# Fitting an antibody to the helices of a RidA protein

How does an antibody grip a surface where small hydrophobic patches lie among charged and polar side chains? Covering the patches drives off water, but any polar group buried along the way needs a new partner. We meet this problem on a mostly helical face of a RidA family protein from Bacteroidota. Every structure and binding verdict here is predicted, not measured.

The target: MQKQSFDPWVWGKSTNSAQAVEVTDVKGTLYCSGQVAIDENGVPSNEDMRSQLIQTIKNLEKLISESGYESKNIVRLNVYTTSVNDFFSTCMDVYVPFLKTNGIEQATTLLEVKGLFATLTVELEATVVK

The starting antibody Fv: VH: EVQLVQSGAEVKKPGASVKVSCKASGYTFTNQMISWVRQAPGQRLEWMGYILFSSGKTKYNEKFTGRVTITRDTSASTAYMELSSLRSEDTAVYYCARFGYDPDDLELEYNSYWGQGTLVTVSS VL: DIQMTQSPSSLSASVGDRVTITCRASQDIDDFLNWYQQKPGKAPKLLLYYADNLQSGVPSRFSGSGSGTDYTLTISSLQPEDFATYFCQQSFSPPFTFGGGTKVEIK

In silico complex, binder last:
């Protein structure tokens, strides 16, 4: 499997993403369902958005690892949030280290949505390759 | 560059209240979390709470429950921390701080910006 | 609340010495740990965040390590401007608690 990131514009550096990711010689593709802050018993978190993102990432990492994939090979990561302003205000010291520590170079769409499951405020949807 | 300028030192009696201001200058205040941290003489730093500047949402350290109120005025780019029912152990330097990523930073570095501190002295 | 225990409380060192400061959390904080430098009469300055990420403009002689509950700040070759008090802070969950500090003094 080979990956290549494309960033044709200087402003793209500040987006925490690549403008495109090309993947060739793929041996497998994992399409993850959106992950949210739900515990092992299916109970949604009542914590703030930042705490929800920490739990969401743990759930995503667990899903990827148990599926025989690696988080470094996330090629697309979509972010859904009930408040873009709250996400950028409180979540970046969680979100950016997750990307940097795993060496993730991904395409991303970040959207504000009216609501998520129950009272949840953030959701991550990953596509992973090998 | 973000600068945080705090209001001046205050001397208060027990039972009074104090309100410290923190004025930001710079390009990107609206999506910021403004935190308040205090340091009593010779003691560790103590996190008091934060406000999300755009929404006005707050989170408080339960140690101060009922005594601390954090507010902001978006038109003035200013955050406020009010501490009521002052006690002598509330004598400290109070700091505001902004943590986060600057959207104009092409390298996307995590930064912290601190006010100069405001000494509040509580004495009879 | 997550308690942060920092050691030593003070140390004496010479310019050029390797300095190691430790910080222990009362529970796993998943690398959400910051290190700060504070000089007398000044606000704290961020050195490292997320355990080992060096803040821009901070000299490379500063490094962080650790995981789980145990974290370390290392200064590989102490410089005159490094004599200060150093604090750790967990950024995992509110309240975001600080360690007691380590005063680094000239020998």
């Amino acid at each position: 499997m080979q990956k290549q990131s494309f960033d044709p514009w200087v402003w793209g550096k500040s987006t925490n993403s690549a403008q495109a990711v090309e993947v060739t010689d793929v041996k497998g593709t994992l399409y993850c369902s959106g992950q949210v802050a739900i515990d092992e018993n299916g109970v949604p978190s009542n914590e703030d958005m930042r705490s929800q993102l920490i739990q969401t990432i743990k759930n995503l990492e667990k899903l990827i690892s148990e599926s025989g994939y690696e988080s470094k090979n996330i090629v697309r990561l979509n972010v859904y949030t009930t408040s873009v302003n709250d996400f950028f205000s409180t979540c970046m010291d969680v979100y950016v280290p997750f990307l940097k520590t795993n060496g993730i170079e991904q395409a991303t769409t970040l959207l504000e949505v009216k609501g998520l499951f129950a009272t949840l405020t953030v959701e991550l949807e990953a596509t992973v390759v090998k | 560059e973000v600068q945080l300028v705090q209001s001046g030192a205050e001397v208060k009696k027990p039972g009074a209240s104090v309100k410290v201001s923190c004025k930001a200058s710079g390009y990107t205040f609206t999506n910021q979390m403004i935190s308040w941290v205090r340091q009593a003489p010779g003691q560790r730093l103590e996190w008091m709470g934060y406000i999300l500047f755009s929404s006005g949402k707050t989170k408080y350290n339960e140690k101060f429950t009922g005594r601390v109120t954090i507010t902001r005025d978006t038109s003035a780019s200013t955050a406020y921390m009010e501490l009521s029912s002052l006690r002598s152990e509330d004598t400290a330097v109070y700091y505001c701080a902004r943590f986060g990523y600057d959207p104009d930073d092409l390298e996307l570095e995590y930064n912290s910006y601190w006010g100069q501190g405001t000494l509040v002295t509580v004495s009879s | 609340d997550i308690q942060m225990t920092q050691s030593p409380s003070s140390l004496s060192a010479s310019v050029g010495d390797r300095v190691t400061i430790t910080c222990r959390a009362s529970q796993d904080i998943d690398d959400f740990l910051n290190w700060y430098q504070q000089k007398p009469g000044k606000a704290p300055k961020l050195l490292l965040y997320y355990a080992d990420n060096l803040q821009s403009g901070v000299p490379s002689r500063f490094s962080g390590s650790g995981s789980g509950t145990d974290y370390t700040l290392t200064i590989s070759s102490l410089q005159p401007e490094d004599f200060a008090t150093y604090f750790c802070q967990q950024s995992f969950s509110p309240p975001f608690t600080f360690g007691g500090g380590t005063k680094v003094e000239i020998k």

Numbering runs sequentially along each chain. Antibody residues are marked heavy or light, and the rest are the target's. Each mutant is built on, and compared with, the best design so far, which we call the reference.

## The central helices

We begin with light F92Y, where the phenylalanine rests against I54 and hydrogen-bonds to R50 through the backbone. Predicted binding is unchanged. Tyrosine keeps I54 but loses the bond, so the rings appear interchangeable here.

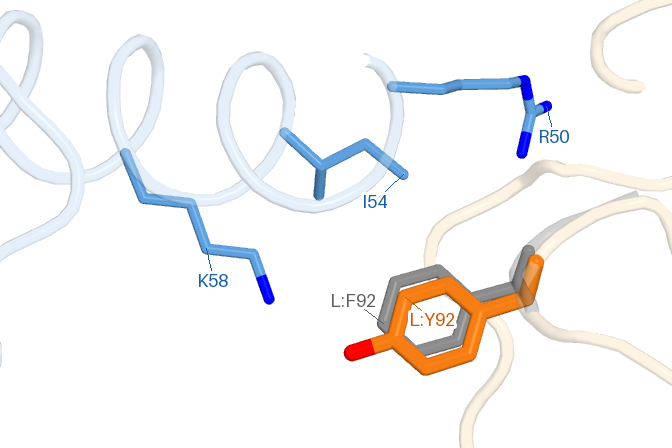
Light F92Y near R50, I54 and K58, with the old side chain gray, the new one orange and target residues blue. These views use one predicted model apiece and draw its polar contacts as dashes; a bond that most other predictions lack is treated as absent in the text.

Heavy L52S replaces a leucine lying against T90. It is expected to hurt. Serine makes no lasting contact, and heavy N31 loses its backbone bond to S89; the side chain is probably too short to support this patch.

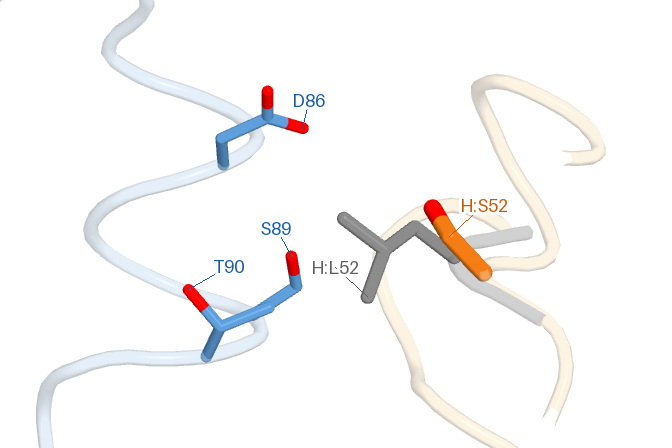
Heavy L52S beside D86, S89 and T90.

Next comes heavy Y101W with light Y50S/S91A/F92D. Heavy Y101 covers M92 and V96, light Y50 meets P97, and light S91 and F92 hold R50, the latter also touching I54. This mutant is predicted to bind far worse. Tryptophan shifts toward N16 and F88, leaving V96, and aspartate abandons I54. Lost hydrophobic cover may outweigh a new bond from light S50 to the D93 backbone.

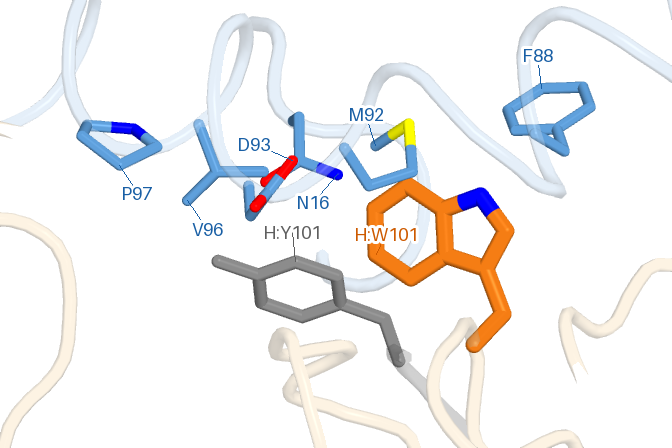
Heavy Y101W among N16, F88, M92 and V96.

Now take heavy N31Y/S55N with light F92Y. Heavy N31 has its backbone bond to S89, heavy S55 grazes D86, and light F92 meets R50 and I54. The mutant is predicted to bind more tightly and becomes the reference. Heavy Y31 spreads over N85, F88 and S89, while heavy N55 hydrogen-bonds to D86 and heavy K59 pairs with D48. Since light F92Y was neutral alone, the heavy edits seem the likelier cause.

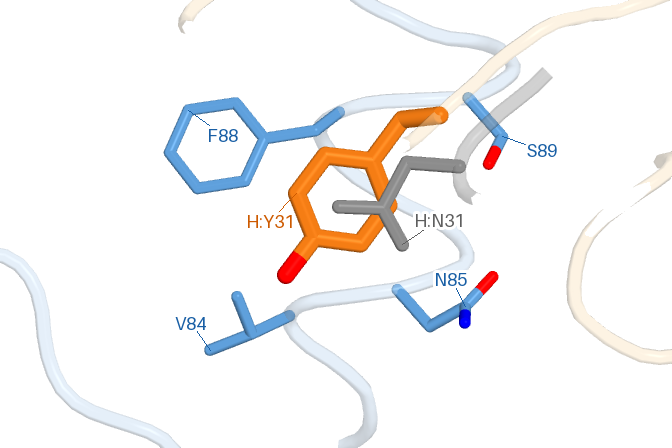
Heavy N31Y alongside V84, N85, F88 and S89.

## CDR-H3 and CDR-L3

Heavy L108N swaps out a leucine touching K13 and S14. The score finds little difference. Asparagine bonds to N16 and, through the backbone, to K100, while heavy S54 loses a bond to N85, apparently an even trade.

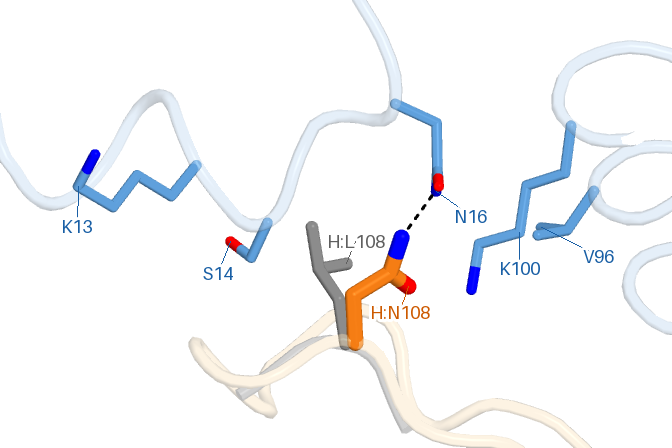
Heavy L108N near K13, S14, N16 and K100.

Consider heavy L52T/Y101R with light D30Q/S93Y. Heavy L52 contacts S89 and T90, and heavy Y101 spans M92, D93 and V96. Light D30 forms a salt bridge with K58, and light S93 brushes R50. The result is markedly inferior by the score. Arginine reaches the S14 backbone but gives up V96, the salt bridge disappears, and threonine and tyrosine make only glancing contacts. Several losses plausibly add up.

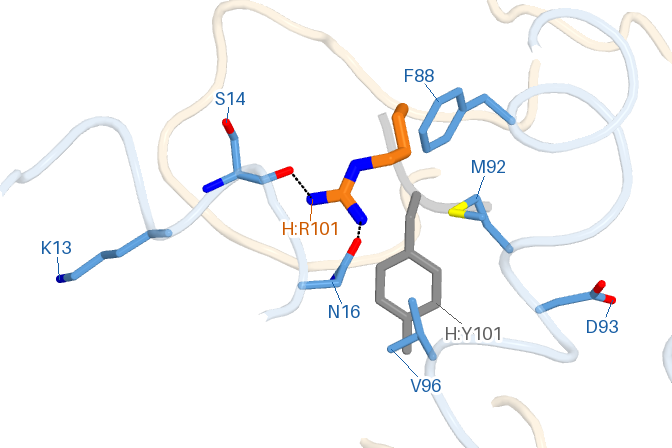
Heavy Y101R amid S14, M92, D93 and V96.

Light P94Y alters a proline with no regular partner. It is expected to help, and we carry it forward. The ring lies against R50, and light Y92 gains a bond to K58. Arginine's flat, charged end suits an aromatic neighbor, which may explain the gain.

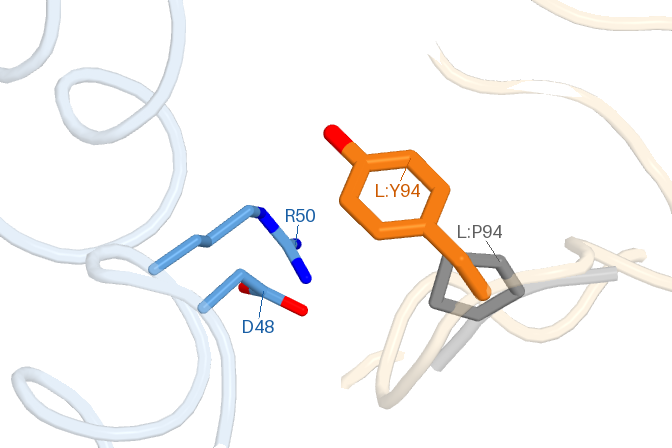
Light P94Y beside D48 and R50.

We return to heavy L108N, the leucine now touching N16 and making a backbone bond to K100. Predicted binding again holds level. Asparagine bonds to N16 but drops K100, seemingly exchanging one bond for another.

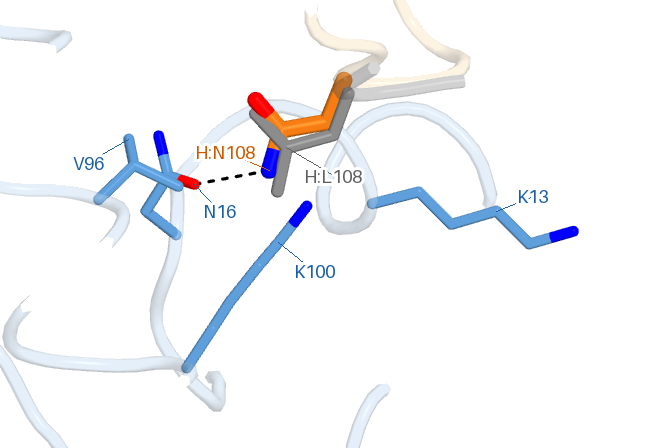
Heavy L108N near K13, N16, V96 and K100.

## CDR-H2 and its neighbors

Heavy L52T, alone this time, shortens the leucine over S89 and T90. It is expected to make little difference. Threonine keeps S89 while heavy Y50 takes over T90. Its methyl group may preserve packing that serine could not.

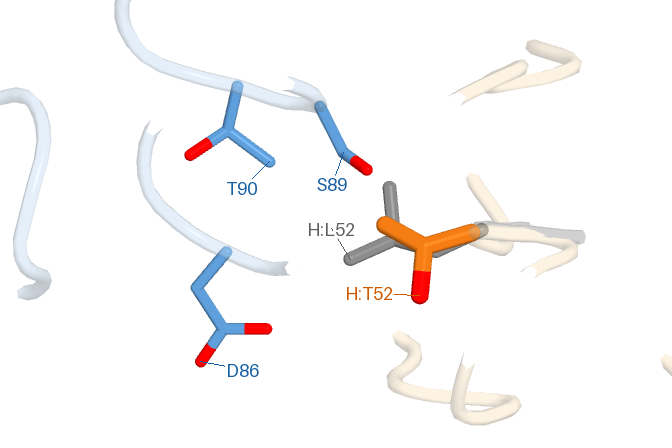
Heavy L52T beside D86, S89 and T90.

Then we have heavy Y31N/S54A with light D30Y/F96W. Heavy Y31 covers N85, F88 and S89, heavy S54 touches N85, light D30 pairs with K58, and light F96 meets R50. The mutant scores on a par with the reference. Asparagine retains only F88, alanine keeps N85, tyrosine leans on K58, and tryptophan skims R50. These thinner contacts do not explain the tie.

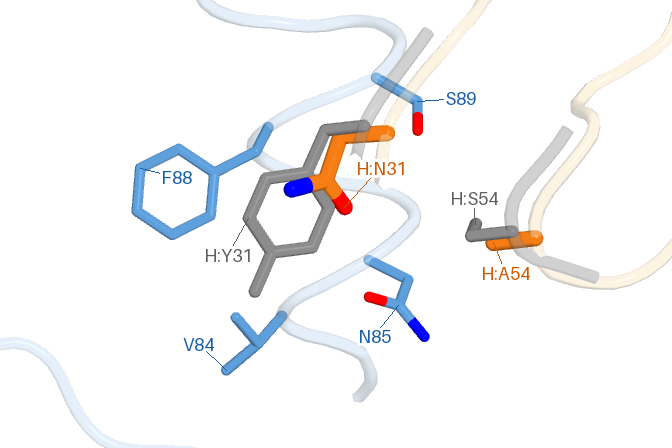
Heavy Y31N/S54A near V84, N85, F88 and S89.

In heavy Y50H/K59S/G100R with light S91L, heavy Y50 starts out grazing T90, heavy K59 pairs with D48, heavy G100 has no partner, and light S91 bonds to R50. The mutant is predicted to bind more weakly. None of the new heavy residues engages the target. Leucine keeps the backbone bond, but light Y92 and Y94 lose R50, perhaps through crowding.

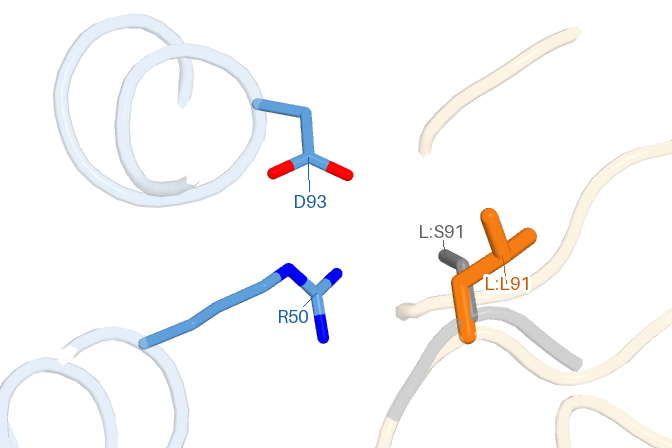
Light S91L near R50 and D93.

## The light-chain loops and the rim

Light S93P replaces a serine that only brushes R50. It is predicted to bind worse. Proline finds no partner, and across the interface heavy Y31 loses its S89 bond and heavy M33 leaves T90. A stiffer loop may tilt the whole antibody.

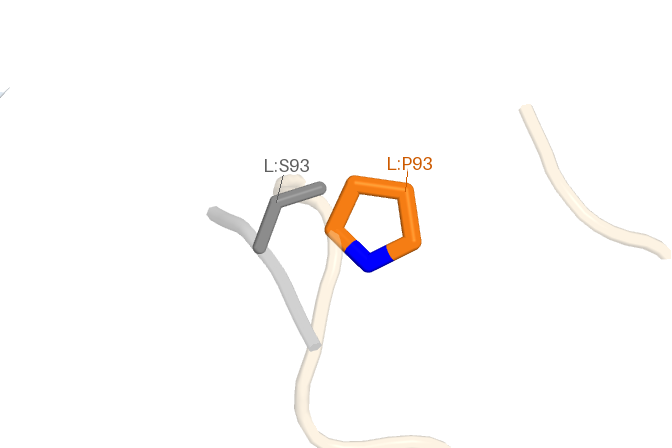
Light S93P, with no target residue close enough to draw.

Heavy G100H with light Y50S/S93P changes the uncontacted glycine, the tyrosine on P97 and that same serine. It is inferior by the score. Light S50 keeps P97 and bonds to the D93 backbone, but histidine and proline engage nothing, and heavy Y101 slips off V96. The proline, unfavorable alone, could account for the decline.

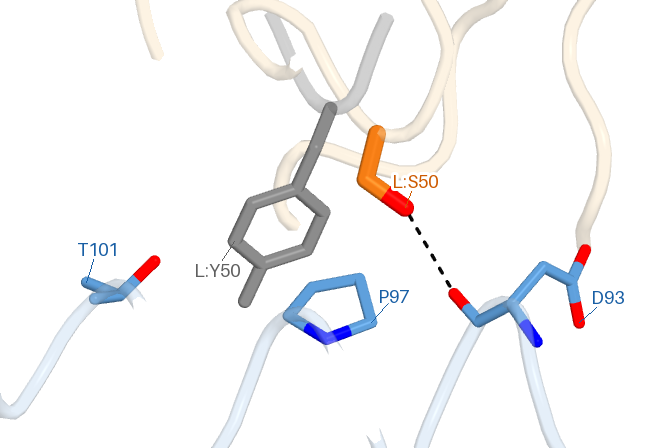
Light Y50S beside D93, P97 and T101.

Next is heavy N55D with light Y50R/Y92W. Heavy N55 bonds to D86, light Y50 touches P97, and light Y92 meets R50, I54 and K58. The combination is expected to hurt. Arginine and tryptophan keep those neighbors, but aspartate puts a negative charge beside D86, and light Y94 leaves R50. Repulsion is a plausible contributor.

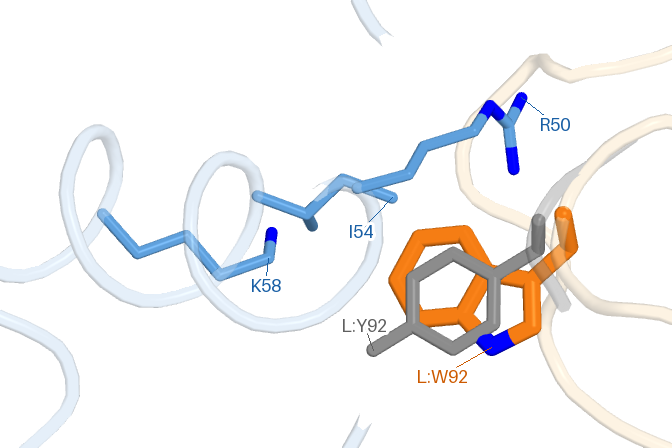
Light Y92W among R50, I54 and K58.

Heavy Y31S removes the ring over N85, F88 and S89. Predicted binding scarcely moves. Serine keeps just the backbone bond to S89, suggesting that the ring is dispensable in this setting.

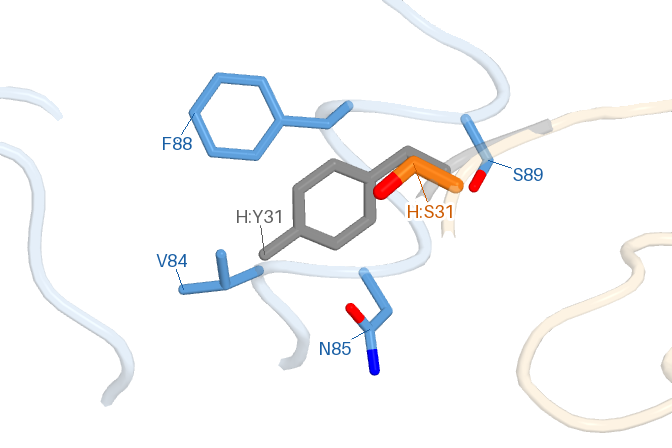
Heavy Y31S near V84, N85, F88 and S89.

Now combine heavy S54G/L108N with light D31N/Q55A. Heavy S54 touches N85, heavy L108 meets N16 and K100, and neither light residue has a steady partner. This mutant is superior by the score and becomes the reference. Asparagine at heavy 108 bonds to both N16 and K100. Glycine loosens from N85, while heavy Y31 reaches V84 and heavy L52 reaches D86. Heavy L108N was twice neutral alone, so the gain probably involves its companions.

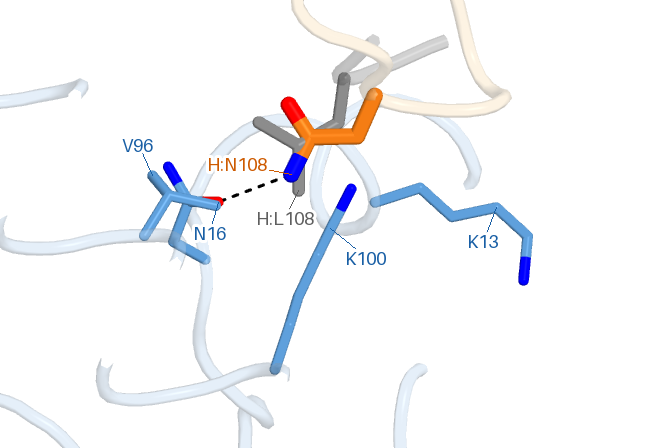
Heavy L108N with K13, N16, V96 and K100.

## What the site asks for

That last mutant is the best overall, predicted to bind far better than the start, with a confidently modelled interface. It carries heavy N31Y/S54G/S55N/L108N and light D31N/Q55A/F92Y/P94Y.

Its sequence: VH: EVQLVQSGAEVKKPGASVKVSCKASGYTFTYQMISWVRQAPGQRLEWMGYILFGNGKTKYNEKFTGRVTITRDTSASTAYMELSSLRSEDTAVYYCARFGYDPDDLENEYNSYWGQGTLVTVSS VL: DIQMTQSPSSLSASVGDRVTITCRASQDIDNFLNWYQQKPGKAPKLLLYYADNLASGVPSRFSGSGSGTDYTLTISSLQPEDFATYFCQQSYSYPFTFGGGTKVEIK

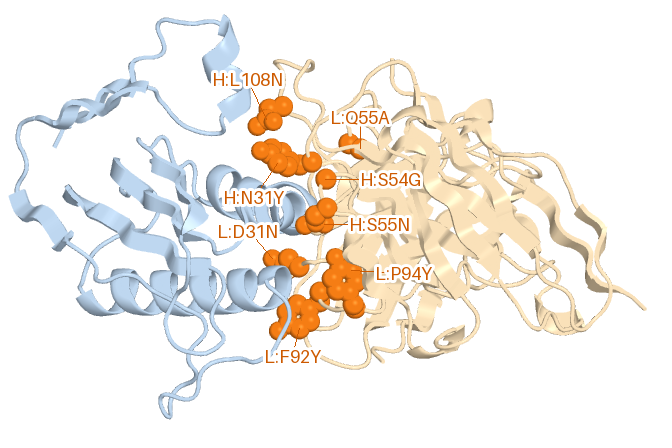
The final complex, with the target pale blue, the antibody pale orange and side chains that differ from the start as orange spheres.

The predictions favor aromatic cover for the hydrophobic patches: heavy Y101 on M92 and V96, light F32 on I54 and V94, light Y50 on P97, and phenylalanine or tyrosine at light 92. Around R50 they favor a backbone bond from light 91 and rings at light 94 and 96, with tyrosine at 94 the only single edit predicted to help.

At the polar rim, the favored design offers heavy N55 and K57 to D86, light D30 to K58, and heavy N108 to N16 and K100. Heavy 52 accepts leucine or threonine, and heavy 31 tolerates small polar residues.

The predictions argue against serine at heavy 52 and proline at light 93. With less certainty, since these edits came only in combinations, they also discourage an acid facing D86, bulk at heavy 100 or light 91, and replacing heavy Y101 or light Y50.